# Antibody variants against a molybdopterin converting factor subunit

Target, the small subunit of molybdopterin converting factor from Actinomycetes: MELTVRYFAGARAAAGRAEETVPAGRSLDELTDHLATRHGERLAKVLTVASFLVDGVTCHDRQAPLPAGATIDVLPPFAGG

Starting antibody Fv: VH: QVQLQESGPGLVKPSETLSLTCTVSGFSISDHVLHWVRQAPGKGLEWLGVILLSGRTFYNTPFTSRLTISVDTSKNQFSLKLSSVTAADTAVYYCARVDDFGFQHWGQGTLVTVSS VL: EIVLTQSPDFQSVTPKEKVTITCRASQSVSDFLHWYQQKPDQSPKLLIKHASELVSGIPSRFSGSGSGTDFTLTINSLEAEDAATYYCQQDYIRPPTFGQGTKLEIK

A model of the two together, with the target as the first chain:
């Protein structure tokens, strides 16, 4: 099952698209390495400070395997304004 | 303004180590994801590996035991070493940069010939 | 590893003709398929990224389409300077891989 990555706010601008798919079997760390390989510096920098939702729930364990077919939301920090 | 330039010896003997340097200008290598790609004469393109902003490296499977990619941020250089070379490693070697999708920036390439 | 197979390997073309080059992936690459032009003794030049996005500075006669496994590069009204070898490339699955190339020659 492929993972679906969705980008919001500044992450969407950095990715140049609203969403993309990646192969199954990834942790958040592996996912971000894969996206950084596929993308350039703008997204790679956002990924270092972003929050992640896995199927709508905040995920802090970047090493745990992601559920098959999961949707991953990339949420950059807001500037507070 | 963005420039990448490969350099290194043009001739390497079999079983020795091929060493190449990519010198960049117009950007800092600590801010970008950098790749090596090669092309044997008259053949297609083959991806070798990448170094990420974290410093982690990923190598194409045939090269995992022979390839080392590293960076020297003080010299704005990144490097490739390929050990135990054979004639099959004769190729033009490119360093390349991704901005958002695909390789937007390529060096001019440097031919390395493996011959005794 | 994803294998990209281009068609045709070679094509002799006349200026002002429409040229179509295809790239078939051995499994889905979504829209993570890019097209390059390479002239003799030059490095590759990115033409189309993300299946269909024309790169800034590339002539509008170039276009790309497709998703999944089947992709097309189209050159509308070929010009003599378009004689080159064309490659597709995927970066959906690591390692990134390239098609074997399509060489276009002017008649």
């Amino acid at each position: 099952m492929e993972l679906t990555v969705r980008y919001f706010a500044g992450a969407r601008a950095a990715a140049g698209r609203a969403e993309e798919t990646v192969p199954a079997g990834r942790s958040l760390d592996e996912l971000t390495d894969h996206l950084a390989t596929r993308h350039g510096e703008r997204l790679a920098k956002v990924l270092t400070v972003a929050s992640f939702l896995v199927d709508g729930v905040t995920c802090h364990d970047r090493q745990a395997p992601l559920p098959a077919g999961a949707t991953i939301d990339v949420l950059p920090p807001f500037a507070g304004g | 303004q963005v420039q990448l330039q490969e350099s290194g010896p043009g001739l390497v003997k079999p079983s020795e180590t091929l060493s190449l340097t990519c010198t960049v200008s117009g950007f800092s290598i600590s801010d970008h994801v950098l790749h090596w790609v090669r092309q044997a004469p008259g053949k297609g393109l083959e991806w070798l590996g990448v170094i990420l902003l974290s410093g982690r490296t990923f190598y194409n499977t045939p090269f995992t035991s022979r390839l080392t990619i590293s960076v020297d941020t003080s010299k704005n250089q990144f490097s490739l070493k390929l050990s135990s070379v054979t004639a099959a490693d004769t190729a033009v070697y490119y360093c390349a940069r991704v901005d958002d999708f695909g390789f937007q920036h390529w060096g001019q390439g440097t031919l390395v010939t493996v011959s005794s | 590893e994803i294998v990209l197979t281009q068609s045709p390997d070679f094509q002799s073309v006349t200026p002002k003709e429409k040229v179509t080059i295809t790239c078939r992936a051995s499994q889905s690459v979504s829209d993570f398929l890019h097209w390059y032009q390479q002239k003799p003794d030059q490095s590759p030049k990115l033409l189309i990224k993300h299946a269909s996005e024309l790169v800034s500075g590339i002539p509008s006669r170039f276009s790309g389409s497709g998703s999944g496994t089947d992709f097309t590069l189209t050159i509308n009204s070929l010009e003599a300077e378009d004689a080159a070898t064309y490659y597709c490339q995927q970066d959906y699955i690591r390692p990134p891989t390239f098609g074997q190339g399509t060489k276009l020659e002017i008649k």

The site centred on the target's largely helical stretch from D33 to K45, which mixes acidic and basic side chains. The heavy-chain loops met target D33, H39, E41 and K45, while the light-chain loops covered target R38 and a neighbouring patch including R17, E20 and P23. Numbering is sequential along each chain.

All structures and effects on binding came from a prediction model, so they are plausible guesses rather than measurements.

## Round 1: heavy-chain H32D, light-chain D91T

Heavy-chain H32 hydrogen-bonded to target E41, and light-chain D91 lay against target R38 with a backbone hydrogen bond. The predicted effect of mutating both was negative, so the starting design stayed. The variant could not be placed reliably, perhaps because the new aspartate repelled target E41.

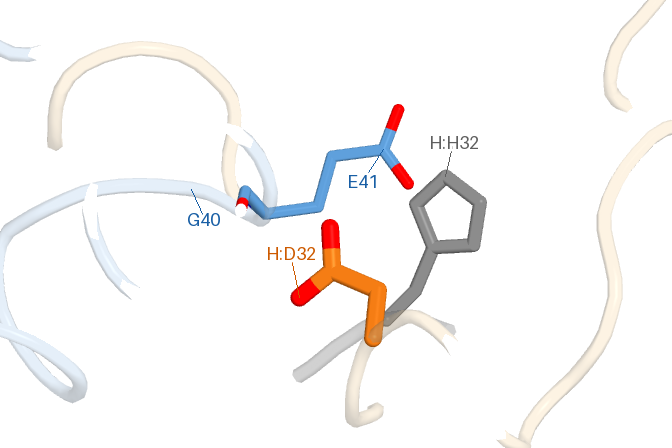
Heavy-chain H32D laid onto the earlier pose near target G40 and E41, with the old side chain gray, the new one orange and target residues blue. Here and below, any dashes link polar atoms that lie close in one sampled model; some don't hold up in repeat predictions, and the text doesn't count them.

## Round 2: heavy-chain F58Y

In CDR-H2, heavy-chain F58 rested against target D33. Computed binding went up with tyrosine, making this the best design so far. The ring kept its contact and gained a hydrogen bond to target D33, suggesting that the added hydroxyl suited the carboxylate.

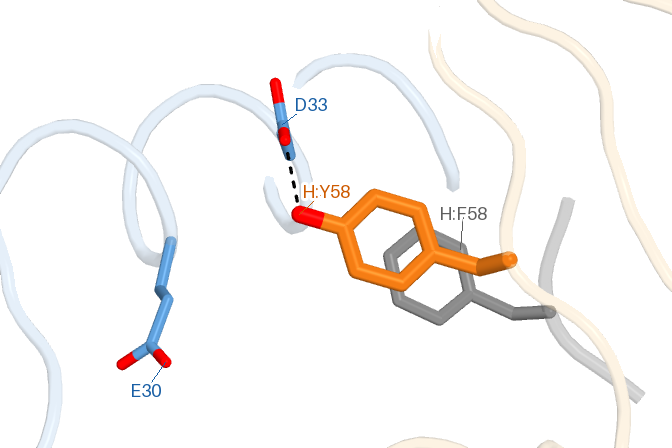
Heavy-chain F58Y with target E30 and D33.

## Round 3: heavy-chain H32D, light-chain D91T

The same pair was tried with heavy-chain Y58 present, where heavy-chain H32 touched target E41 and light-chain D91 touched target R38. It was predicted to be strongly deleterious and was dropped. No dependable pose emerged; charge repulsion remained plausible, although the two mutations were not separated.

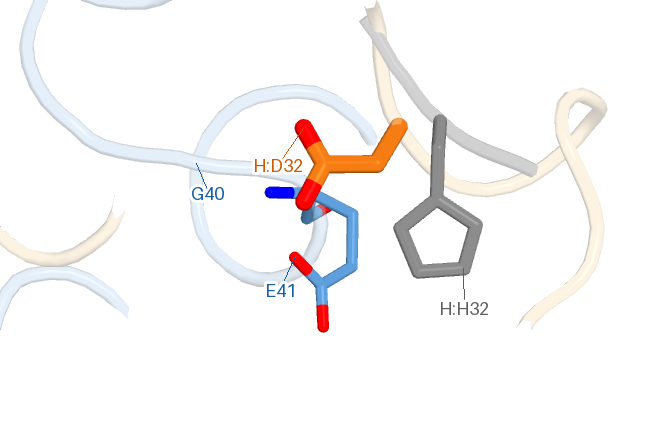
Heavy-chain H32D laid onto the earlier pose beside target G40 and E41.

## Round 4: heavy-chain D31Y and R56H

Both original residues formed salt bridges, heavy-chain D31 with target K45 and heavy-chain R56 with target D33. Computed binding went down sharply, and neither mutation was kept. The variant's placement was uncertain, but losing complementary charge was a likely cause.

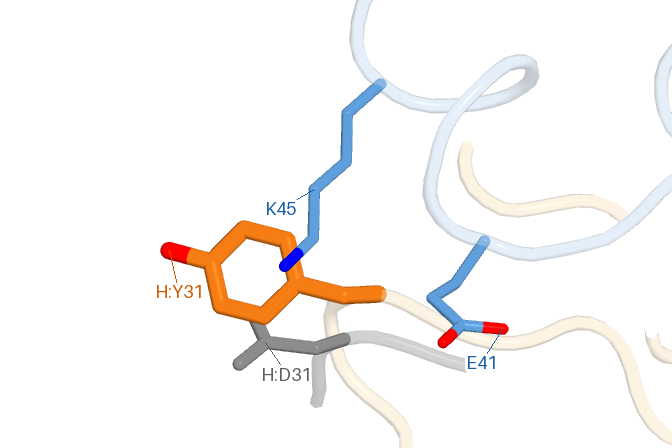
Heavy-chain D31Y laid onto the earlier pose near target E41 and K45.

## Round 5: heavy-chain D99E and F101D

In CDR-H3, heavy-chain D99 sat near the like-charged target E41, while heavy-chain F101 leaned on target R38 and H39. The predicted effect was strongly positive, and both mutations were carried forward.

Heavy-chain E99 made backbone-to-backbone hydrogen bonds with target E41 and R42, and heavy-chain D101 bonded to target H39 through both backbone and side chain. Target E41 also gained a salt bridge with heavy-chain R97 and a backbone hydrogen bond with heavy-chain V33. The whole loop probably fitted this stretch better, though neither mutation could be credited alone.

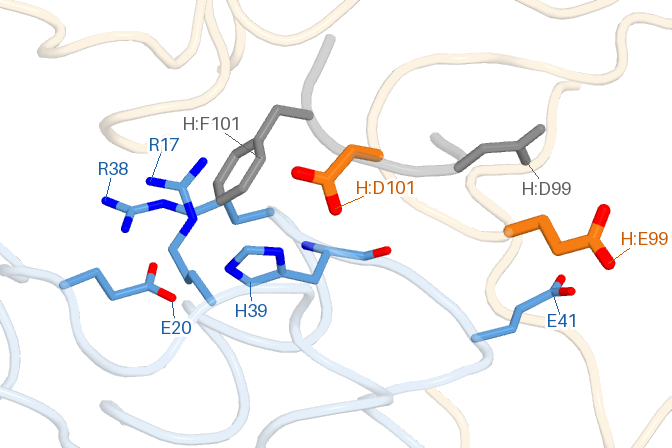
Heavy-chain F101D and D99E with target R17, E20, R38, H39 and E41.

## Round 6: heavy-chain L52Q

Heavy-chain L52 touched target D33. Glutamine was predicted to be neutral, so leucine stayed. It hydrogen-bonded to target T37 and the backbone of target D33, which may only have repaid the cost of taking an amide out of water.

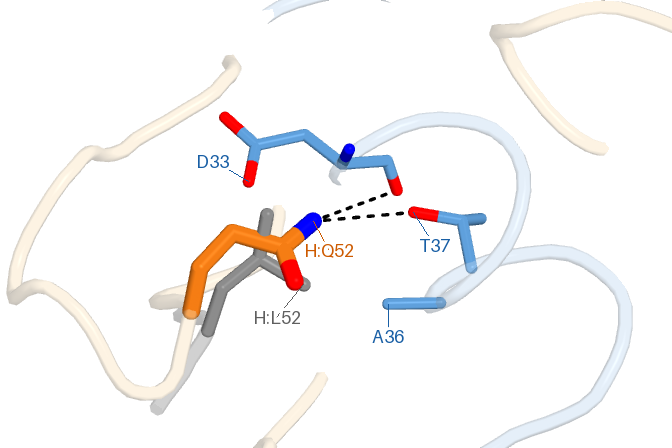
Heavy-chain L52Q with target D33, A36 and T37.

## Round 7: light-chain R94E

In CDR-L3, light-chain R94 only grazed target D33, H34 and T37. Reversing its charge left computed binding about level, and arginine was retained. The glutamate formed a salt bridge with target R26 and a hydrogen bond to target H34; these contacts did not explain the lack of gain.

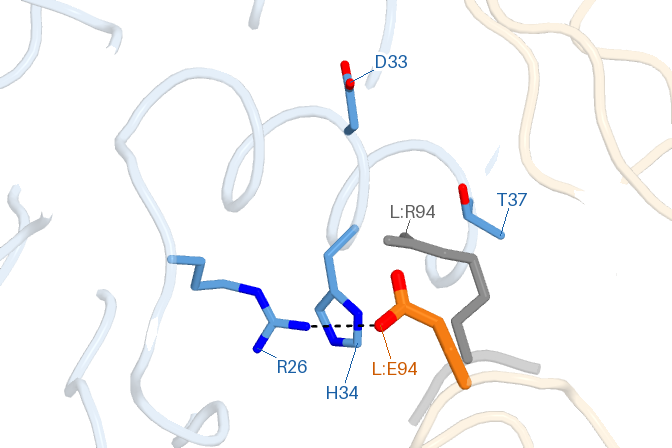
Light-chain R94E with target R26, D33, H34 and T37.

## Round 8: heavy-chain D101Q, light-chain Y92Q

Heavy-chain D101 bonded to target H39, while light-chain Y92 lay across target P23 and R38 and hydrogen-bonded to target E2 and T21. The pair had a strongly negative predicted effect and was discarded. Both glutamines made hydrogen bonds, but the packing at both positions disappeared, as did the bonds to target E2, T21 and the H39 backbone. Losing the broad aromatic ring plausibly contributed.

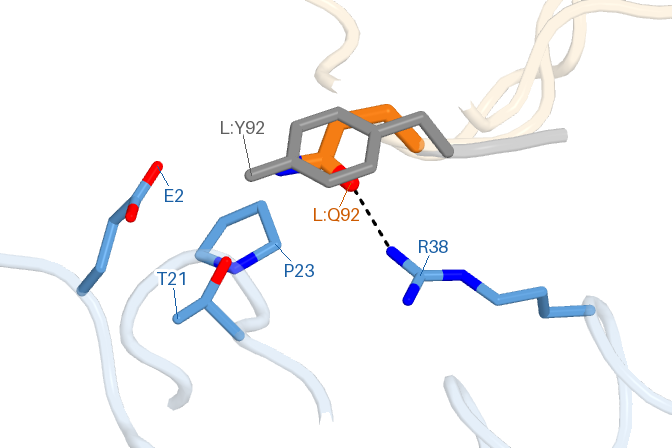
Light-chain Y92Q with target E2, T21, P23 and R38.

## Round 9: heavy-chain V50W

Heavy-chain V50 scarcely reached target T37. With tryptophan, computed binding fell steeply, so valine stayed. The indole contacted target D33 and hydrogen-bonded to target T37, but heavy-chain Y58 lost target D33 and heavy-chain L53 lost target A44. Its bulk probably pushed CDR-H2 out of position.

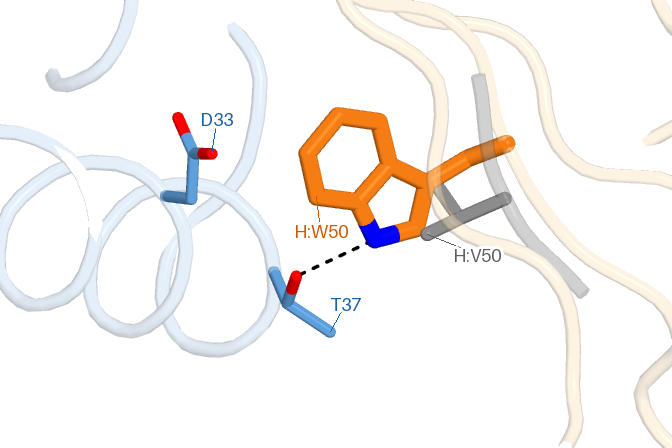
Heavy-chain V50W with target D33 and T37.

## Round 10: light-chain D91L

Light-chain D91 met target R38 through packing and a backbone hydrogen bond. The predicted effect of leucine was neutral, and it was not adopted. The backbone bond survived, suggesting that the acid was dispensable. Elsewhere, heavy-chain V98 and E99 lost their backbone bonds to the target, perhaps offset by gains such as a bond from light-chain H50 to target R17.

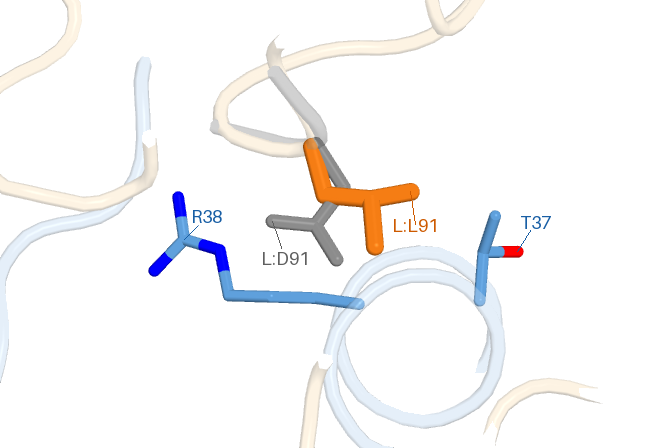
Light-chain D91L with target T37 and R38.

## Round 11: heavy-chain D31N

In the best design so far, heavy-chain D31 touched target K45 without a salt bridge. Computed binding hardly moved with asparagine, and aspartate remained. The amide merely brushed target E41 and K45, so this contact probably contributed little.

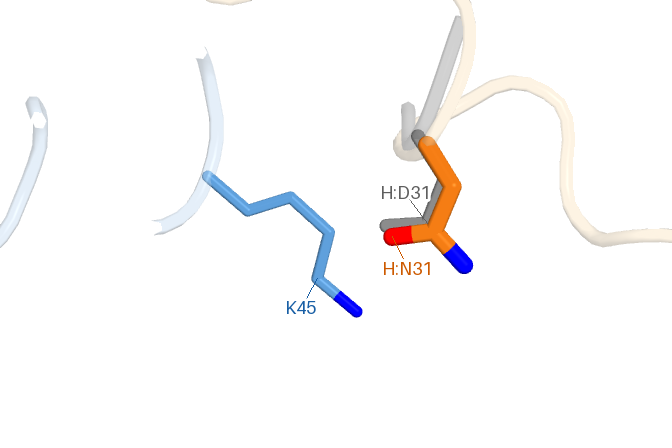
Heavy-chain D31N with target K45.

## Round 12: heavy-chain L52H and R56L

Heavy-chain L52 rested on target D33, and heavy-chain R56 formed salt bridges with target D29 and D33. Replacing both was predicted to be highly deleterious, and the variant was set aside. It had no reliable pose, possibly because leucine could not pair with the two acids.

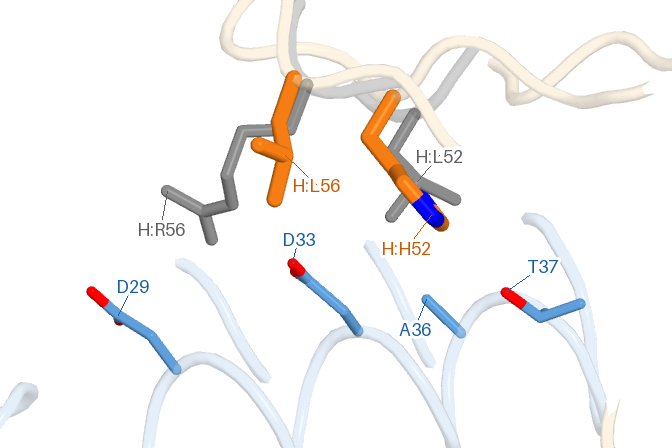
Heavy-chain L52H and R56L laid onto the earlier pose near target D29, D33, A36 and T37.

## Round 13: heavy-chain V33I, light-chain D91A

Heavy-chain V33 lay against target E41 and light-chain D91 against target R38, each with a backbone hydrogen bond. The mutations were predicted to be beneficial and entered the best design so far. Isoleucine kept valine's contacts, alanine nearly let go of target R38, and light-chain R94 gained packing and a hydrogen bond with target T37. A small shift in fit may have helped, but each mutation's share was unresolved.

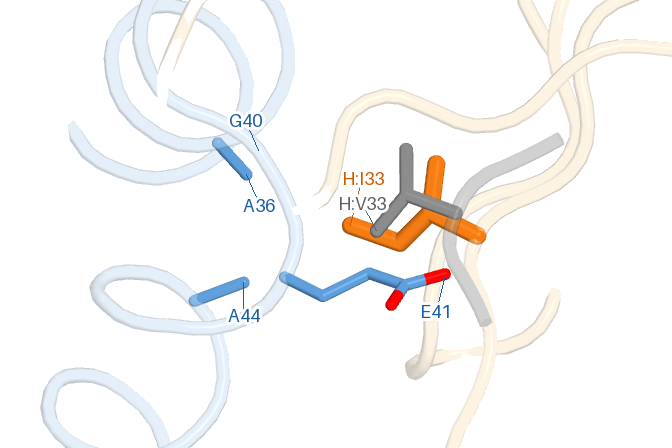
Heavy-chain V33I with target A36, G40, E41 and A44.

## Round 14: heavy-chain D31S and R56W

Heavy-chain D31 touched target K45, while heavy-chain R56 paired with target D29 and D33. Computed binding dropped markedly, and both mutations were rejected. No trustworthy pose was found. Since heavy-chain D31N had been tolerated, losing the arginine was the likelier cause.

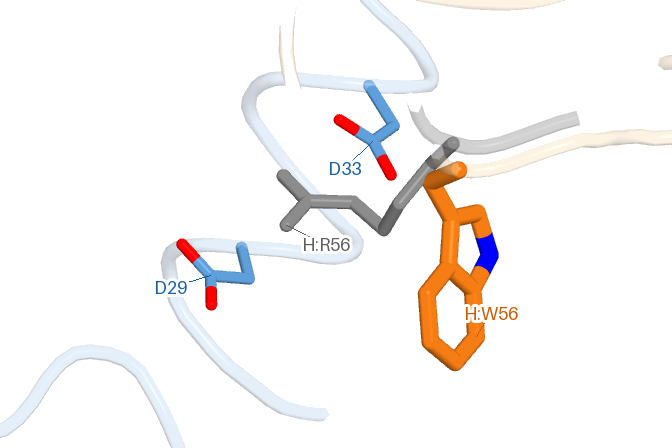
Heavy-chain R56W laid onto the earlier pose beside target D29 and D33.

## Round 15: light-chain F32N

In CDR-L1, light-chain F32 spanned target R17, E20, R38 and H39. Asparagine was predicted to be neutral and was not kept. It held only the contact with target R38, although a hydrogen bond gained between light-chain H50 and target R17 may have compensated.

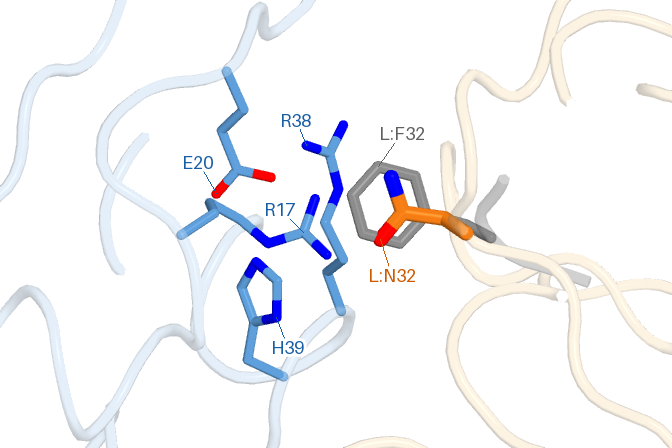
Light-chain F32N with target R17, E20, R38 and H39.

## Round 16: heavy-chain Y58P and D101L

Heavy-chain Y58 hydrogen-bonded to target D33, and heavy-chain D101 to target H39. Computed binding was essentially unchanged, so both residues stayed. Proline made no stable contact, and leucine kept only the backbone bond to target H39. New packing may have balanced these losses: heavy-chain L53, R56 and D100 settled against target T48, D33 and R42, respectively.

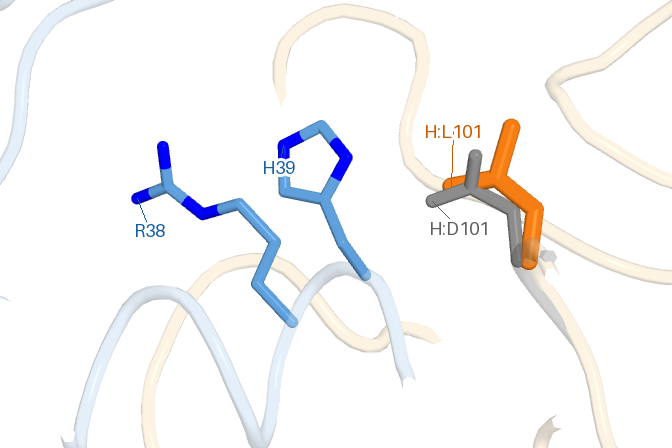
Heavy-chain D101L with target R38 and H39.

## The final design and what the predictions favor

The best design overall came from round 13: VH: QVQLQESGPGLVKPSETLSLTCTVSGFSISDHILHWVRQAPGKGLEWLGVILLSGRTYYNTPFTSRLTISVDTSKNQFSLKLSSVTAADTAVYYCARVEDDGFQHWGQGTLVTVSS VL: EIVLTQSPDFQSVTPKEKVTITCRASQSVSDFLHWYQQKPDQSPKLLIKHASELVSGIPSRFSGSGSGTDFTLTINSLEAEDAATYYCQQAYIRPPTFGQGTKLEIK

It carried heavy-chain V33I, F58Y, D99E and F101D with light-chain D91A. Its computed binding was far above that of the start, and its interface was confidently modelled.

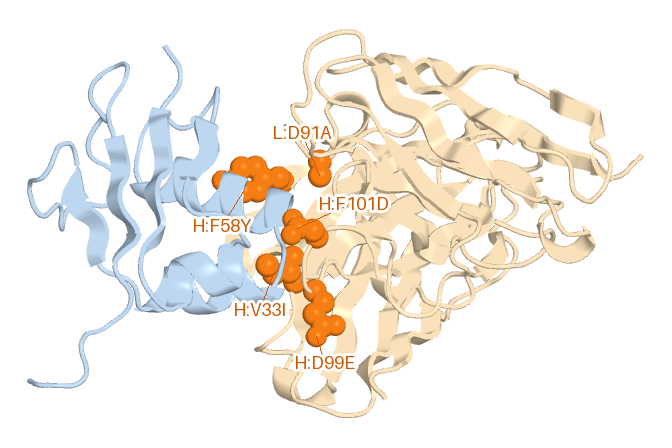
The final complex, with the target pale blue, the binder pale orange and side chains that differ from the start as orange spheres.

The predictions favor a CDR-H3 whose backbone runs along target H39 to R42, with heavy-chain H32, I33 and R97 gathered around target E41. They also favor arginine at heavy-chain 56 facing target D29 and D33, and tyrosine at light-chain 92 over target P23 and R38, although both were only mutated alongside other positions.

Tyrosine is preferred to phenylalanine at heavy-chain 58, but neither it nor heavy-chain D101 appears indispensable. Heavy-chain 31 and 52 and light-chain 32, 91 and 94 each tolerated a single mutation, and extra hydrogen bonds did not guarantee a predicted gain. The changes most likely to be worth avoiding are an acid at heavy-chain 32, a bulky ring at heavy-chain 50, and loss of the positive charge at heavy-chain 56 or the ring at light-chain 92.